Substitutions in a nanobody against a DUF2344 domain-containing protein

Target, from an unclassified Candidatus Omnitrophota organism: MGYAVSITFTKNGESRYISHLDLLRLFGRALRRAGVPFEVSKGFSKHPMISIKRALKLGIESENEEVKFILSKEMPAEEFKQRMQEQLPEGILIKQCQTKF

Starting nanobody (VHH): EVQLLESGGGEVQPGGSLRLSCAASGFTFSDYAMSWYRQAPGKQREWVSTIEPDGSIMYAESVKGRFTISRDNAKNTLYLQMSSLRAEDTAVYYCAAEKWDIRPFPTAALSITNYWGQGTLVTVKP

Backbone model:
């Protein structure tokens, strides 16, 4: 069982050139670097750790994209937002962060 | 059975050096990103450094220029060379292995397989 966090974010400036798959990798590295609690397990979690429902078009700026994360422990939404934002490149700005705990 | 076994911890004076090792078994070492984390008493675990399967390296800002991560895929071993050690580096140091699985359908998603070691204590004393 995991703890869901959803964010909306911008993809602007040079970040508009980041591919959909590279966004998944970028967010995965940000989670690691931010020290966000994710599965300490024997292997694969029951749910994807990061999921993006729609692919973004390469090279097009966006103000309102959505990504979902599955955490291993509860975390306040503002704390998640702050820690993650510190690890994201310019042009990827977290606008809103919602938790369902 | 997966095992990650850290070694090389101990006491050291400020400005000193230590080399940590992590011996890995039970998985295909070369496929995994390997990381060091540390946890000081009463604090949250913090990321120190990662070396990716392709050789790409990243460091936490607090250790850049002082710590060097490396791996030897033939020996299934991860290393952390620590120098110019400070009291703030006192912590239990953990080895971690991560493999990322990307699923393109029905939605793009990333899943992470994690393994963790038991830790080795580094103490920097005045």
């Amino acid at each position: 069982m995991g703890y869901a966090v959803s964010i909306t974010f911008t993809k602007n400036g040079e970040s508009r050139y980041i591919s959909h798959l590279d966004l998944l990798r970028l967010f995965g590295r940000a989670l690691r670097r931010a020290g966000v609690p994710f599965e300490v397990s024997k292997g694969f979690s029951k749910h994807p750790m990061i999921s993006i429902k729609r692919a973004l078009k390469l090279g097009i700026e966006s103000e309102n994209e959505e990504v979902k994360f599955i955490l291993s422990k509860e975390m306040p939404a503002e704390e998640f937002k702050q820690r993650m934002q510190e690890q994201l490149p310019e042009g990827i700005l977290i606008k809103q962060c919602q938790t369902k705990f | 059975e997966v095992q990650l076994l850290e070694s090389g911890g101990g006491e050291v004076q400020p400005g000193g050096s230590l080399r940590l090792s992590c011996a890995a078994s039970g998985f295909t070492f070369s496929d995994y990103a390997m990381s060091w984390y540390r946890q000081a008493p009463g604090k949250q675990r913090e990321w120190v450094s990662t070396i990716e399967p392709d050789g790409s390296i990243m460091y936490a800002e607090s250790v850049k220029g002082r710590f060097t991560i490396s791996r030897d895929n033939a020996k299934n071993t991860l290393y952390l060379q620590m120098s110019s050690l400070r009291a703030e580096d006192t912590a239990v140091y953990y080895c971690a292995a991560e493999k990322w699985d990307i699923r393109p359908f029905p939605t793009a998603a990333l899943s992470i397989t994690n393994y963790w070691g038991q830790g080795t204590l580094v103490t920097v004393k005045p």

Numbering is sequential along each chain, with no antibody scheme. One part of the target site is a helical face carrying H20, L24 and the arginines R25, R29, R32 and R33. The other is a strand, M49 to K53, with the loop before it. The binder meets the arginines with CDR2, CDR3 and framework residues, while CDR3 also hydrogen bonds to the strand's backbone. Every structure and binding outcome here is computed rather than measured.

1. With A108L+A109H applied, binding is predicted to fall far below that of the starting design, which remains the current lead. Binder A108 rests on target H20 and pairs its backbone with I52, while binder A109 lies against target P48 and S51. The variant cannot be placed reliably. Extra bulk may disturb the strand pairing, but either substitution could be responsible.

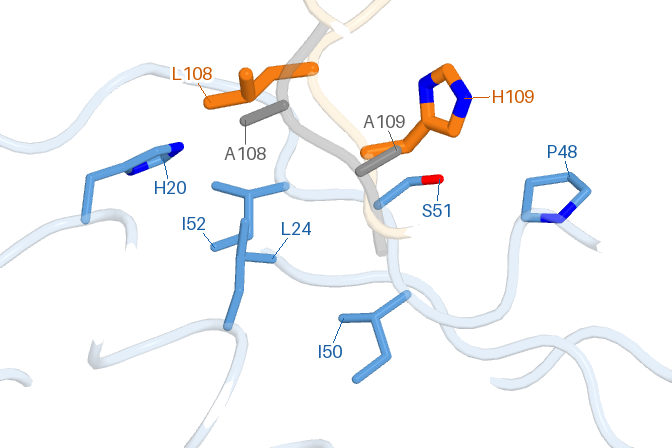
A108L+A109H, with old side chains in gray, new ones in orange and target residues including H20, P48, S51 and I52 in blue. Here and below, any dashes link polar atoms that lie close in one sampled model; only those that persist from model to model count as bonds in the text.

2. The E98W+T107Q variant's affinity is estimated to be far lower than the current lead's. In CDR3, E98 forms a salt bridge with target R32, and T107 touches target K53. No dependable pose emerges. Swapping a carboxylate for a large neutral ring beside an arginine is a plausible cause, though T107Q may contribute.

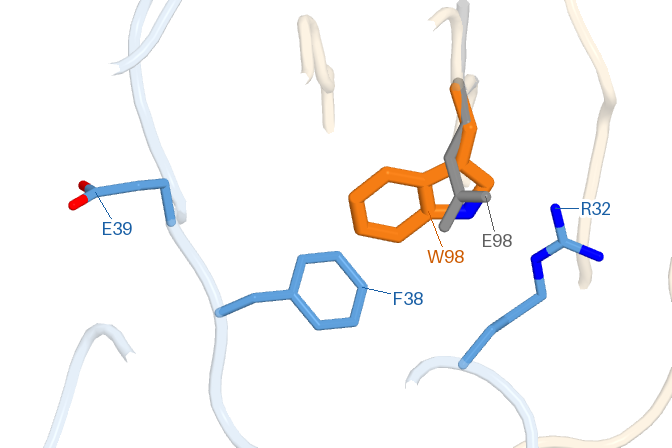
E98W overlaid on the earlier design's pose, near target R32, F38 and E39.

3. After I112V, predicted binding deteriorates. Binder I112 sits against target M49, and the valine variant's placement is uncertain. Valine keeps the branching but is a carbon smaller, so this hydrophobic contact seems to need isoleucine's reach.

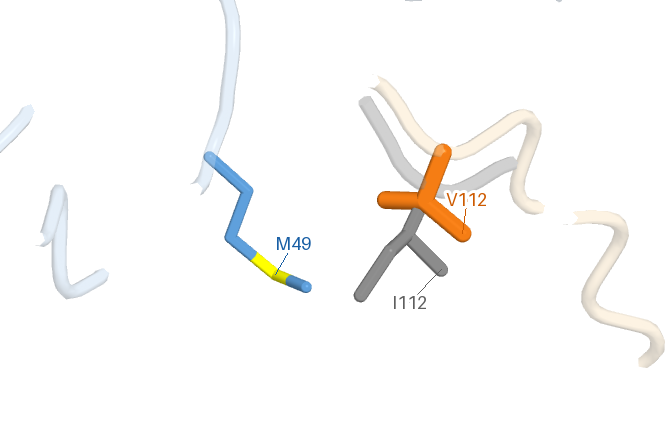
I112V beside target M49.

4. This round evaluates W100E+T107L, and the result is modelled as a looser binder than the current lead. Binder W100 covers target G28, R29 and R32, and binder T107 meets target K53. The new contacts are unresolved. Glutamate might seem suited to arginines, but it probably cannot replace a broad ring lying over the space a glycine leaves. T107L may share the blame.

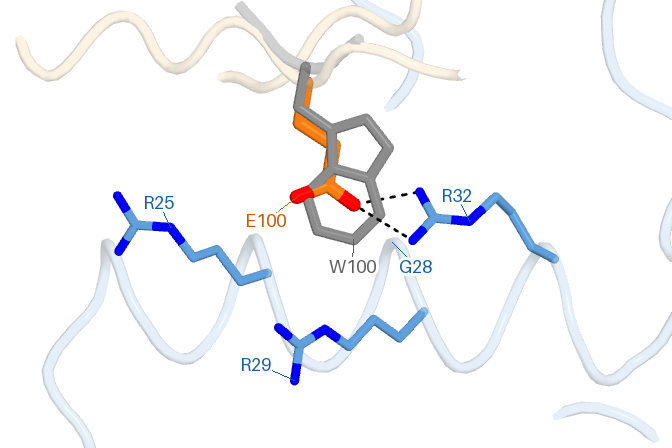
W100E among target R25, G28, R29 and R32.

5. Within the binder, E98S+I102D sharply decreases predicted affinity, leaving no trustworthy pose. Serine cannot keep the salt bridge to target R32, and aspartate replaces the hydrophobic side chain that lies along target R25. Offering an acid to a different arginine apparently does not make up for these losses.

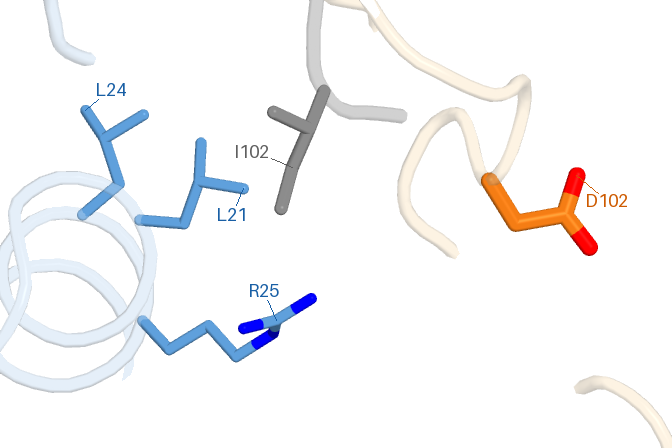
I102D superimposed on the earlier design's pose, with target L21, L24 and R25.

6. Here E98G+W100I is examined. Computed binding is greatly diminished, and the complex has no clear arrangement. The pair removes both the charge partner of target R32 and the ring covering target G28 and R29, which probably leaves little to hold this part of the helix.

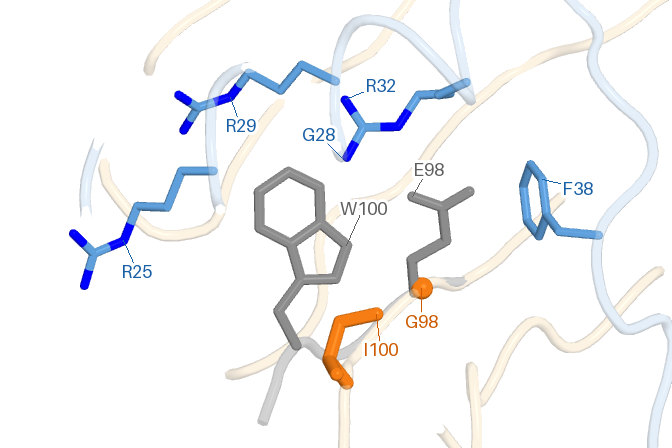
E98G+W100I laid onto the earlier design's pose, near target G28, R29 and R32.

7. With M58E+F105G applied, binding is predicted to be enhanced, and this becomes the current lead. In CDR2, M58 only leans on target R33, whereas E58 forms a salt bridge with it. In CDR3, F105 has no consistent partner, and G105 grazes target H20. Binder E52 loses its bridge to target R29, and binder A108 its contact with target H20. The gain could reflect the new charge pair, a freer loop, or both.

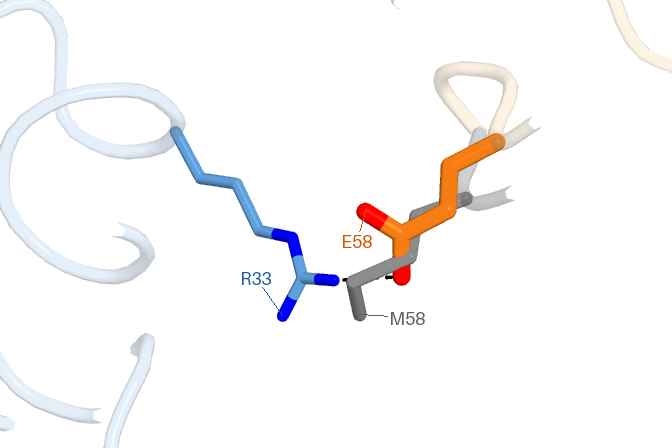
M58E next to target R33.

8. The L110Q variant's affinity is estimated to be lower than the current lead's. Like leucine, glutamine contacts target L24 and I50 and pairs its backbone with M49 and I50. It also adds a hydrogen bond to the L24 backbone. Binder W100 trades target R25 and R29 for I50, and binder I102 picks up target L21 and L24. Burying an amide among hydrophobic residues likely costs more than the new bond returns.

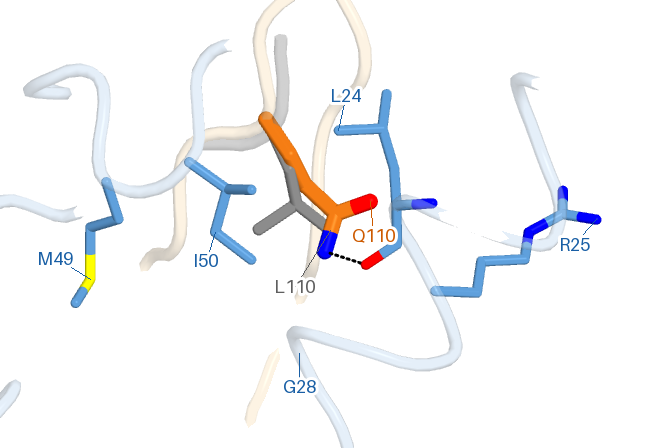
L110Q with target L24, M49 and I50.

9. After T113Q+N114E, predicted binding deteriorates. Binder T113 brushes target S41 and G43, while Q113 brushes only G43. Binder residue 114 lies on target V40 either way, and binder W100 loses target R25. An unpaired charge beside valine may be unfavorable, but these contacts explain little.

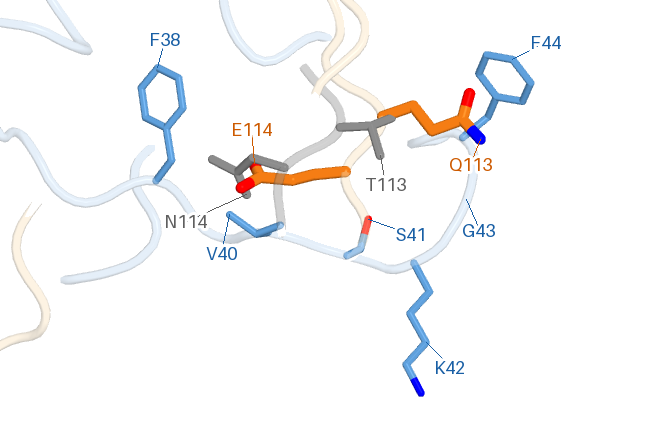
T113Q+N114E beside target V40, S41 and G43.

10. This round evaluates I102M+A109Y, and the result is modelled as about as tight a binder as the current lead, which stays. Binder M102 keeps target R25 and adds L24, while binder Y109 meets target P48 and S51 as alanine does. Binder A108 regains target H20, and binder W47 loses target R32. The substitutions could each be neutral or could cancel out.

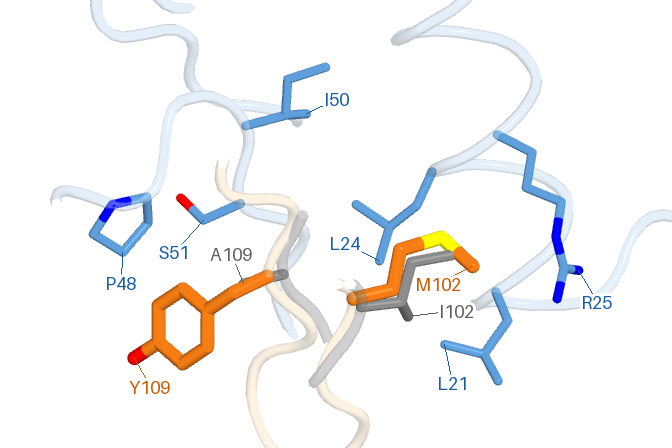
I102M+A109Y with target L24, R25, P48 and S51.

11. Within the binder, A109Y alone increases predicted affinity and is carried forward. Its target partners remain P48 and S51, and binder I112 loses target F38, so the partners alone do not explain the gain. A ring may simply cover proline better than a methyl group does. Comparison with round 10 suggests that I102M offsets this benefit.

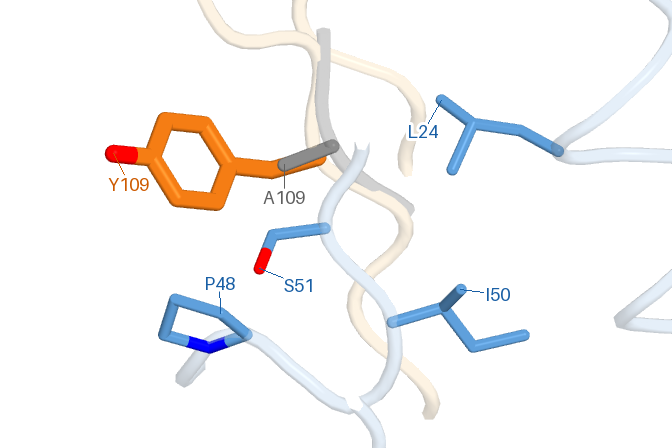
A109Y near target P48, I50 and S51.

12. Here T50E+A108V is examined. Computed binding is greatly diminished, with no reliable placement. Binder T50 sits against target R32, which binder E52 and E98 already engage, so another acid may crowd them. Alternatively, a branched valine at binder 108 may hinder the backbone bond to target I52.

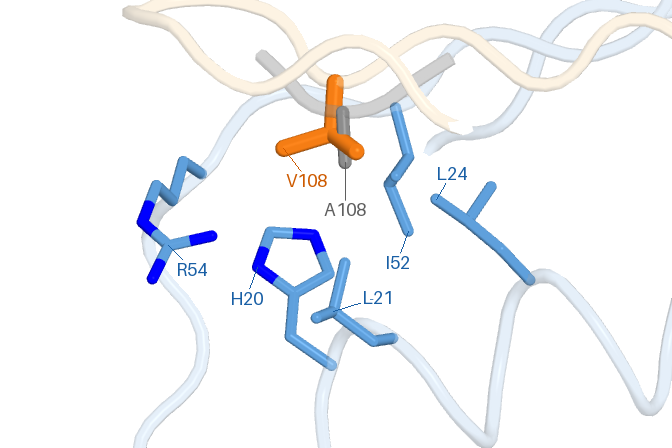
A108V with target H20, L24 and I52.

13. With E58K+S111D applied, binding is predicted to be much reduced. In the current lead, E58 forms salt bridges with target R29 and R33, and binder S111 hydrogen bonds to the backbone of target H47. The variant's geometry is uncertain, but lysine would plausibly repel the arginines, and aspartate cannot donate a hydrogen bond as serine can.

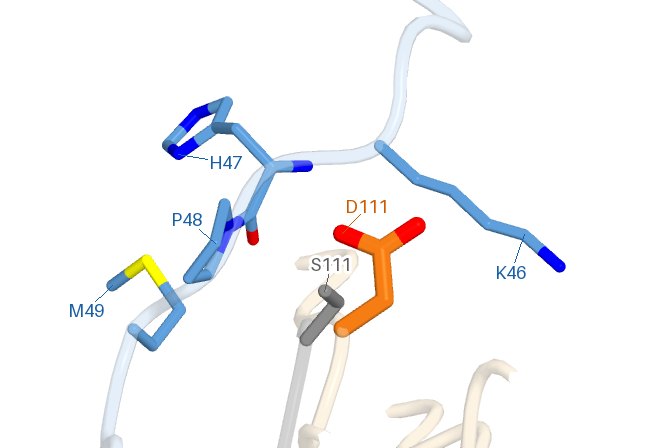
S111D overlaid on the earlier design's pose, beside target K46, H47 and P48.

14. The E58Y+S111Y variant's affinity is estimated to be higher than the current lead's, and both substitutions are kept. Binder Y58 gives up the salt bridges and rests on target R33. Binder Y111 exchanges serine's hydrogen bond for packing against target H47 and P48, and binder I102 gains target L24. Aromatic surface seems to outweigh the lost polar contacts, though neither tyrosine is tested alone.

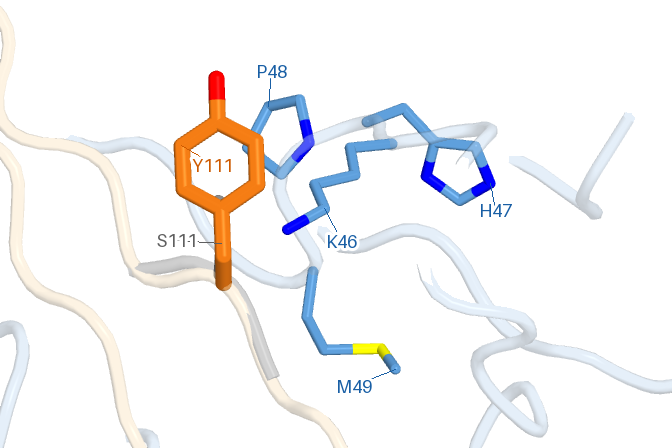
S111Y alongside target H47, P48 and M49.

15. After S35F+T107A, predicted binding deteriorates severely, and no convincing pose remains. S35 in CDR1 only skims target R32, as binder T107 does target S51, I52 and K53. Such light contacts do not account for the drop, although phenylalanine may not fit in serine's space.

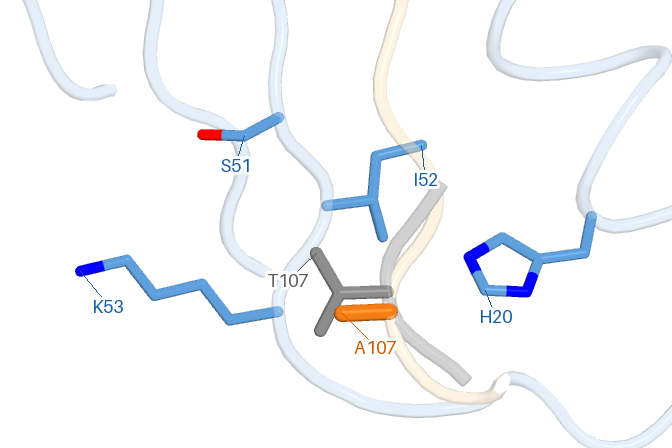
T107A near target S51, I52 and K53.

16. This round evaluates L110W+Y111V, and the result is modelled as a far looser binder, of uncertain orientation. Tryptophan may overfill the spot that leucine occupies against target L24 and I50. Valine, meanwhile, removes the ring that covers target H47 and P48.

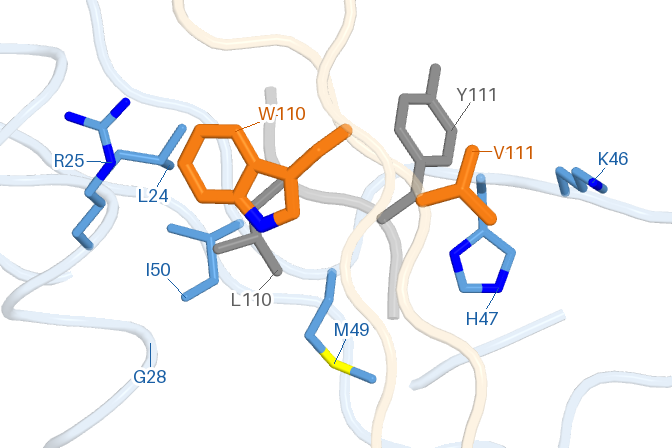
L110W+Y111V laid onto the earlier design's pose, with target L24, H47, M49 and I50.

17. Within the binder, G105D+Y109H decreases predicted affinity. The backbone of binder G105 hydrogen bonds to target H20, whereas D105 finds no lasting partner. Binder H109 keeps target P48 and S51 and adds a hydrogen bond to S51. Binder W47 and A108 gain packing, but binder Y37 and P106 lose their bonds to the backbones of target R32 and R54, respectively. The loop may need glycine's flexibility, though losing tyrosine could matter too.

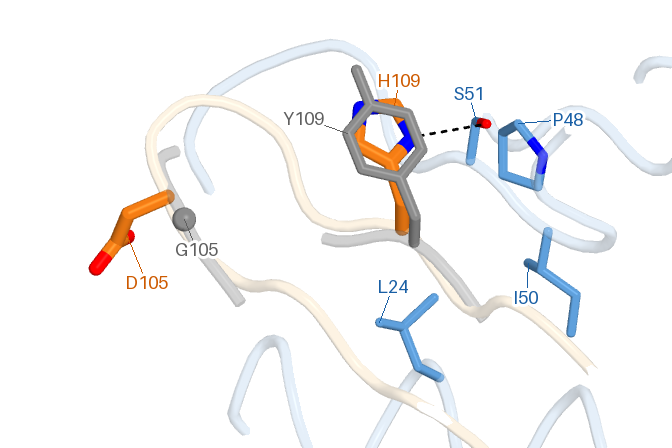
G105D+Y109H with target P48, I50 and S51.

18. Here A33V+L110I is examined. Computed binding is greatly diminished, and the new contacts cannot be assigned. Binder A33, in CDR1, is only just in reach of target R32, and valine there may crowd its neighbors. Isoleucine branches closer to the backbone than leucine and may fit target L24 and I50 less well.

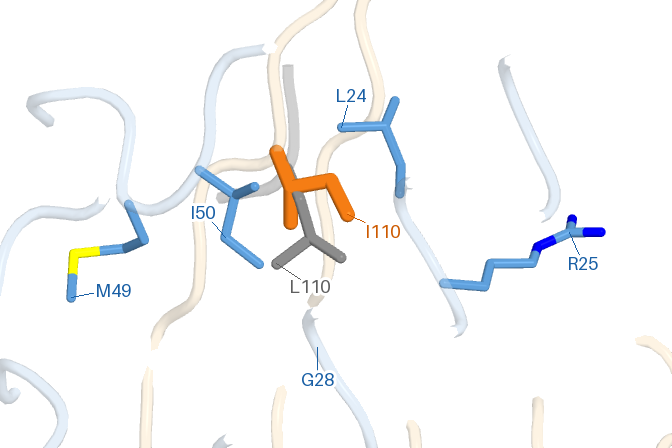
L110I beside target L24, M49 and I50.

19. With A108Y+L110Y applied, binding is predicted to be much reduced. Both positions keep their backbone bonds to the target strand, Y110 still meets target L24 and I50, and Y108 adds target H20. Elsewhere, binder Y37 and Q44 lose hydrogen bonds to target R32 and E79, and binder W100 leaves target R25. The larger rings may push the rest of the binder out of position.

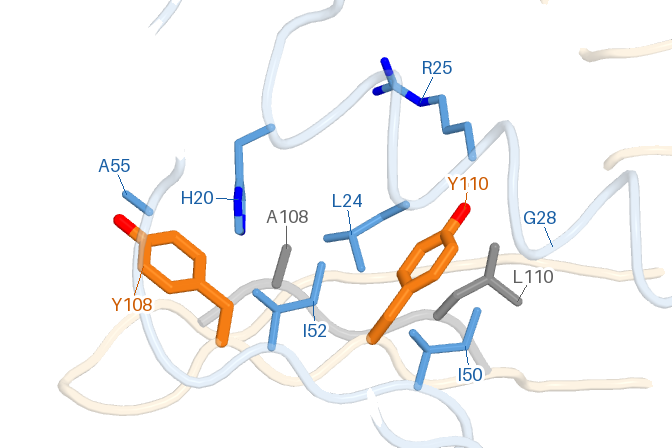
A108Y+L110Y among target H20, L24, I50 and I52.

The best design overall is that of round 14, which carries M58Y+F105G+A109Y+S111Y relative to the start. It is predicted to bind far better than the start, with moderate confidence in the modelled interface.

Final sequence: EVQLLESGGGEVQPGGSLRLSCAASGFTFSDYAMSWYRQAPGKQREWVSTIEPDGSIYYAESVKGRFTISRDNAKNTLYLQMSSLRAEDTAVYYCAAEKWDIRPGPTAYLYITNYWGQGTLVTVKP

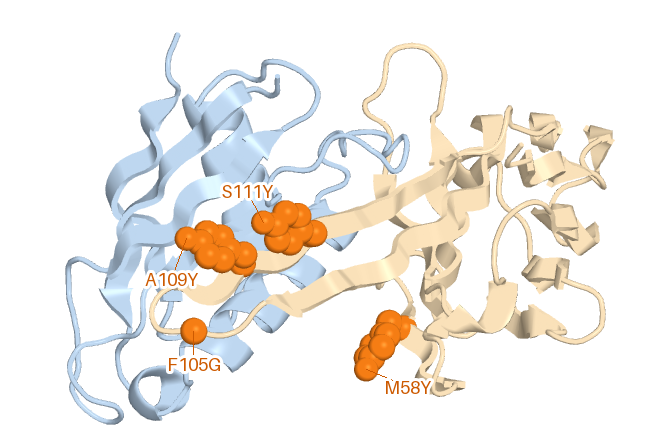
The whole final complex, with the target pale blue, the binder pale orange and side chains that differ from the start as orange spheres.

Against this target, the predictions favor a CDR3 that pairs its backbone with the strand through binder residues 108 and 110. They prefer a small alanine at 108, leucine at 110 against target L24 and I50, and isoleucine at 112 against target M49. Aromatic bulk is welcome at binder 109 and 111, where tyrosines meet target P48, and glycine appears to suit binder 105.

On the helix, they favor acidic binder E52 and E98 at target R32, a broad W100 over target G28, a hydrophobic I102 along target R25, and tyrosine or glutamate at binder 58 facing target R33.

They argue against a polar residue at binder 110 or a shorter one at 112. On the less direct evidence of paired substitutions, also avoid enlarging binder 108 or 110, removing E98 or W100, or placing a positive charge at 58.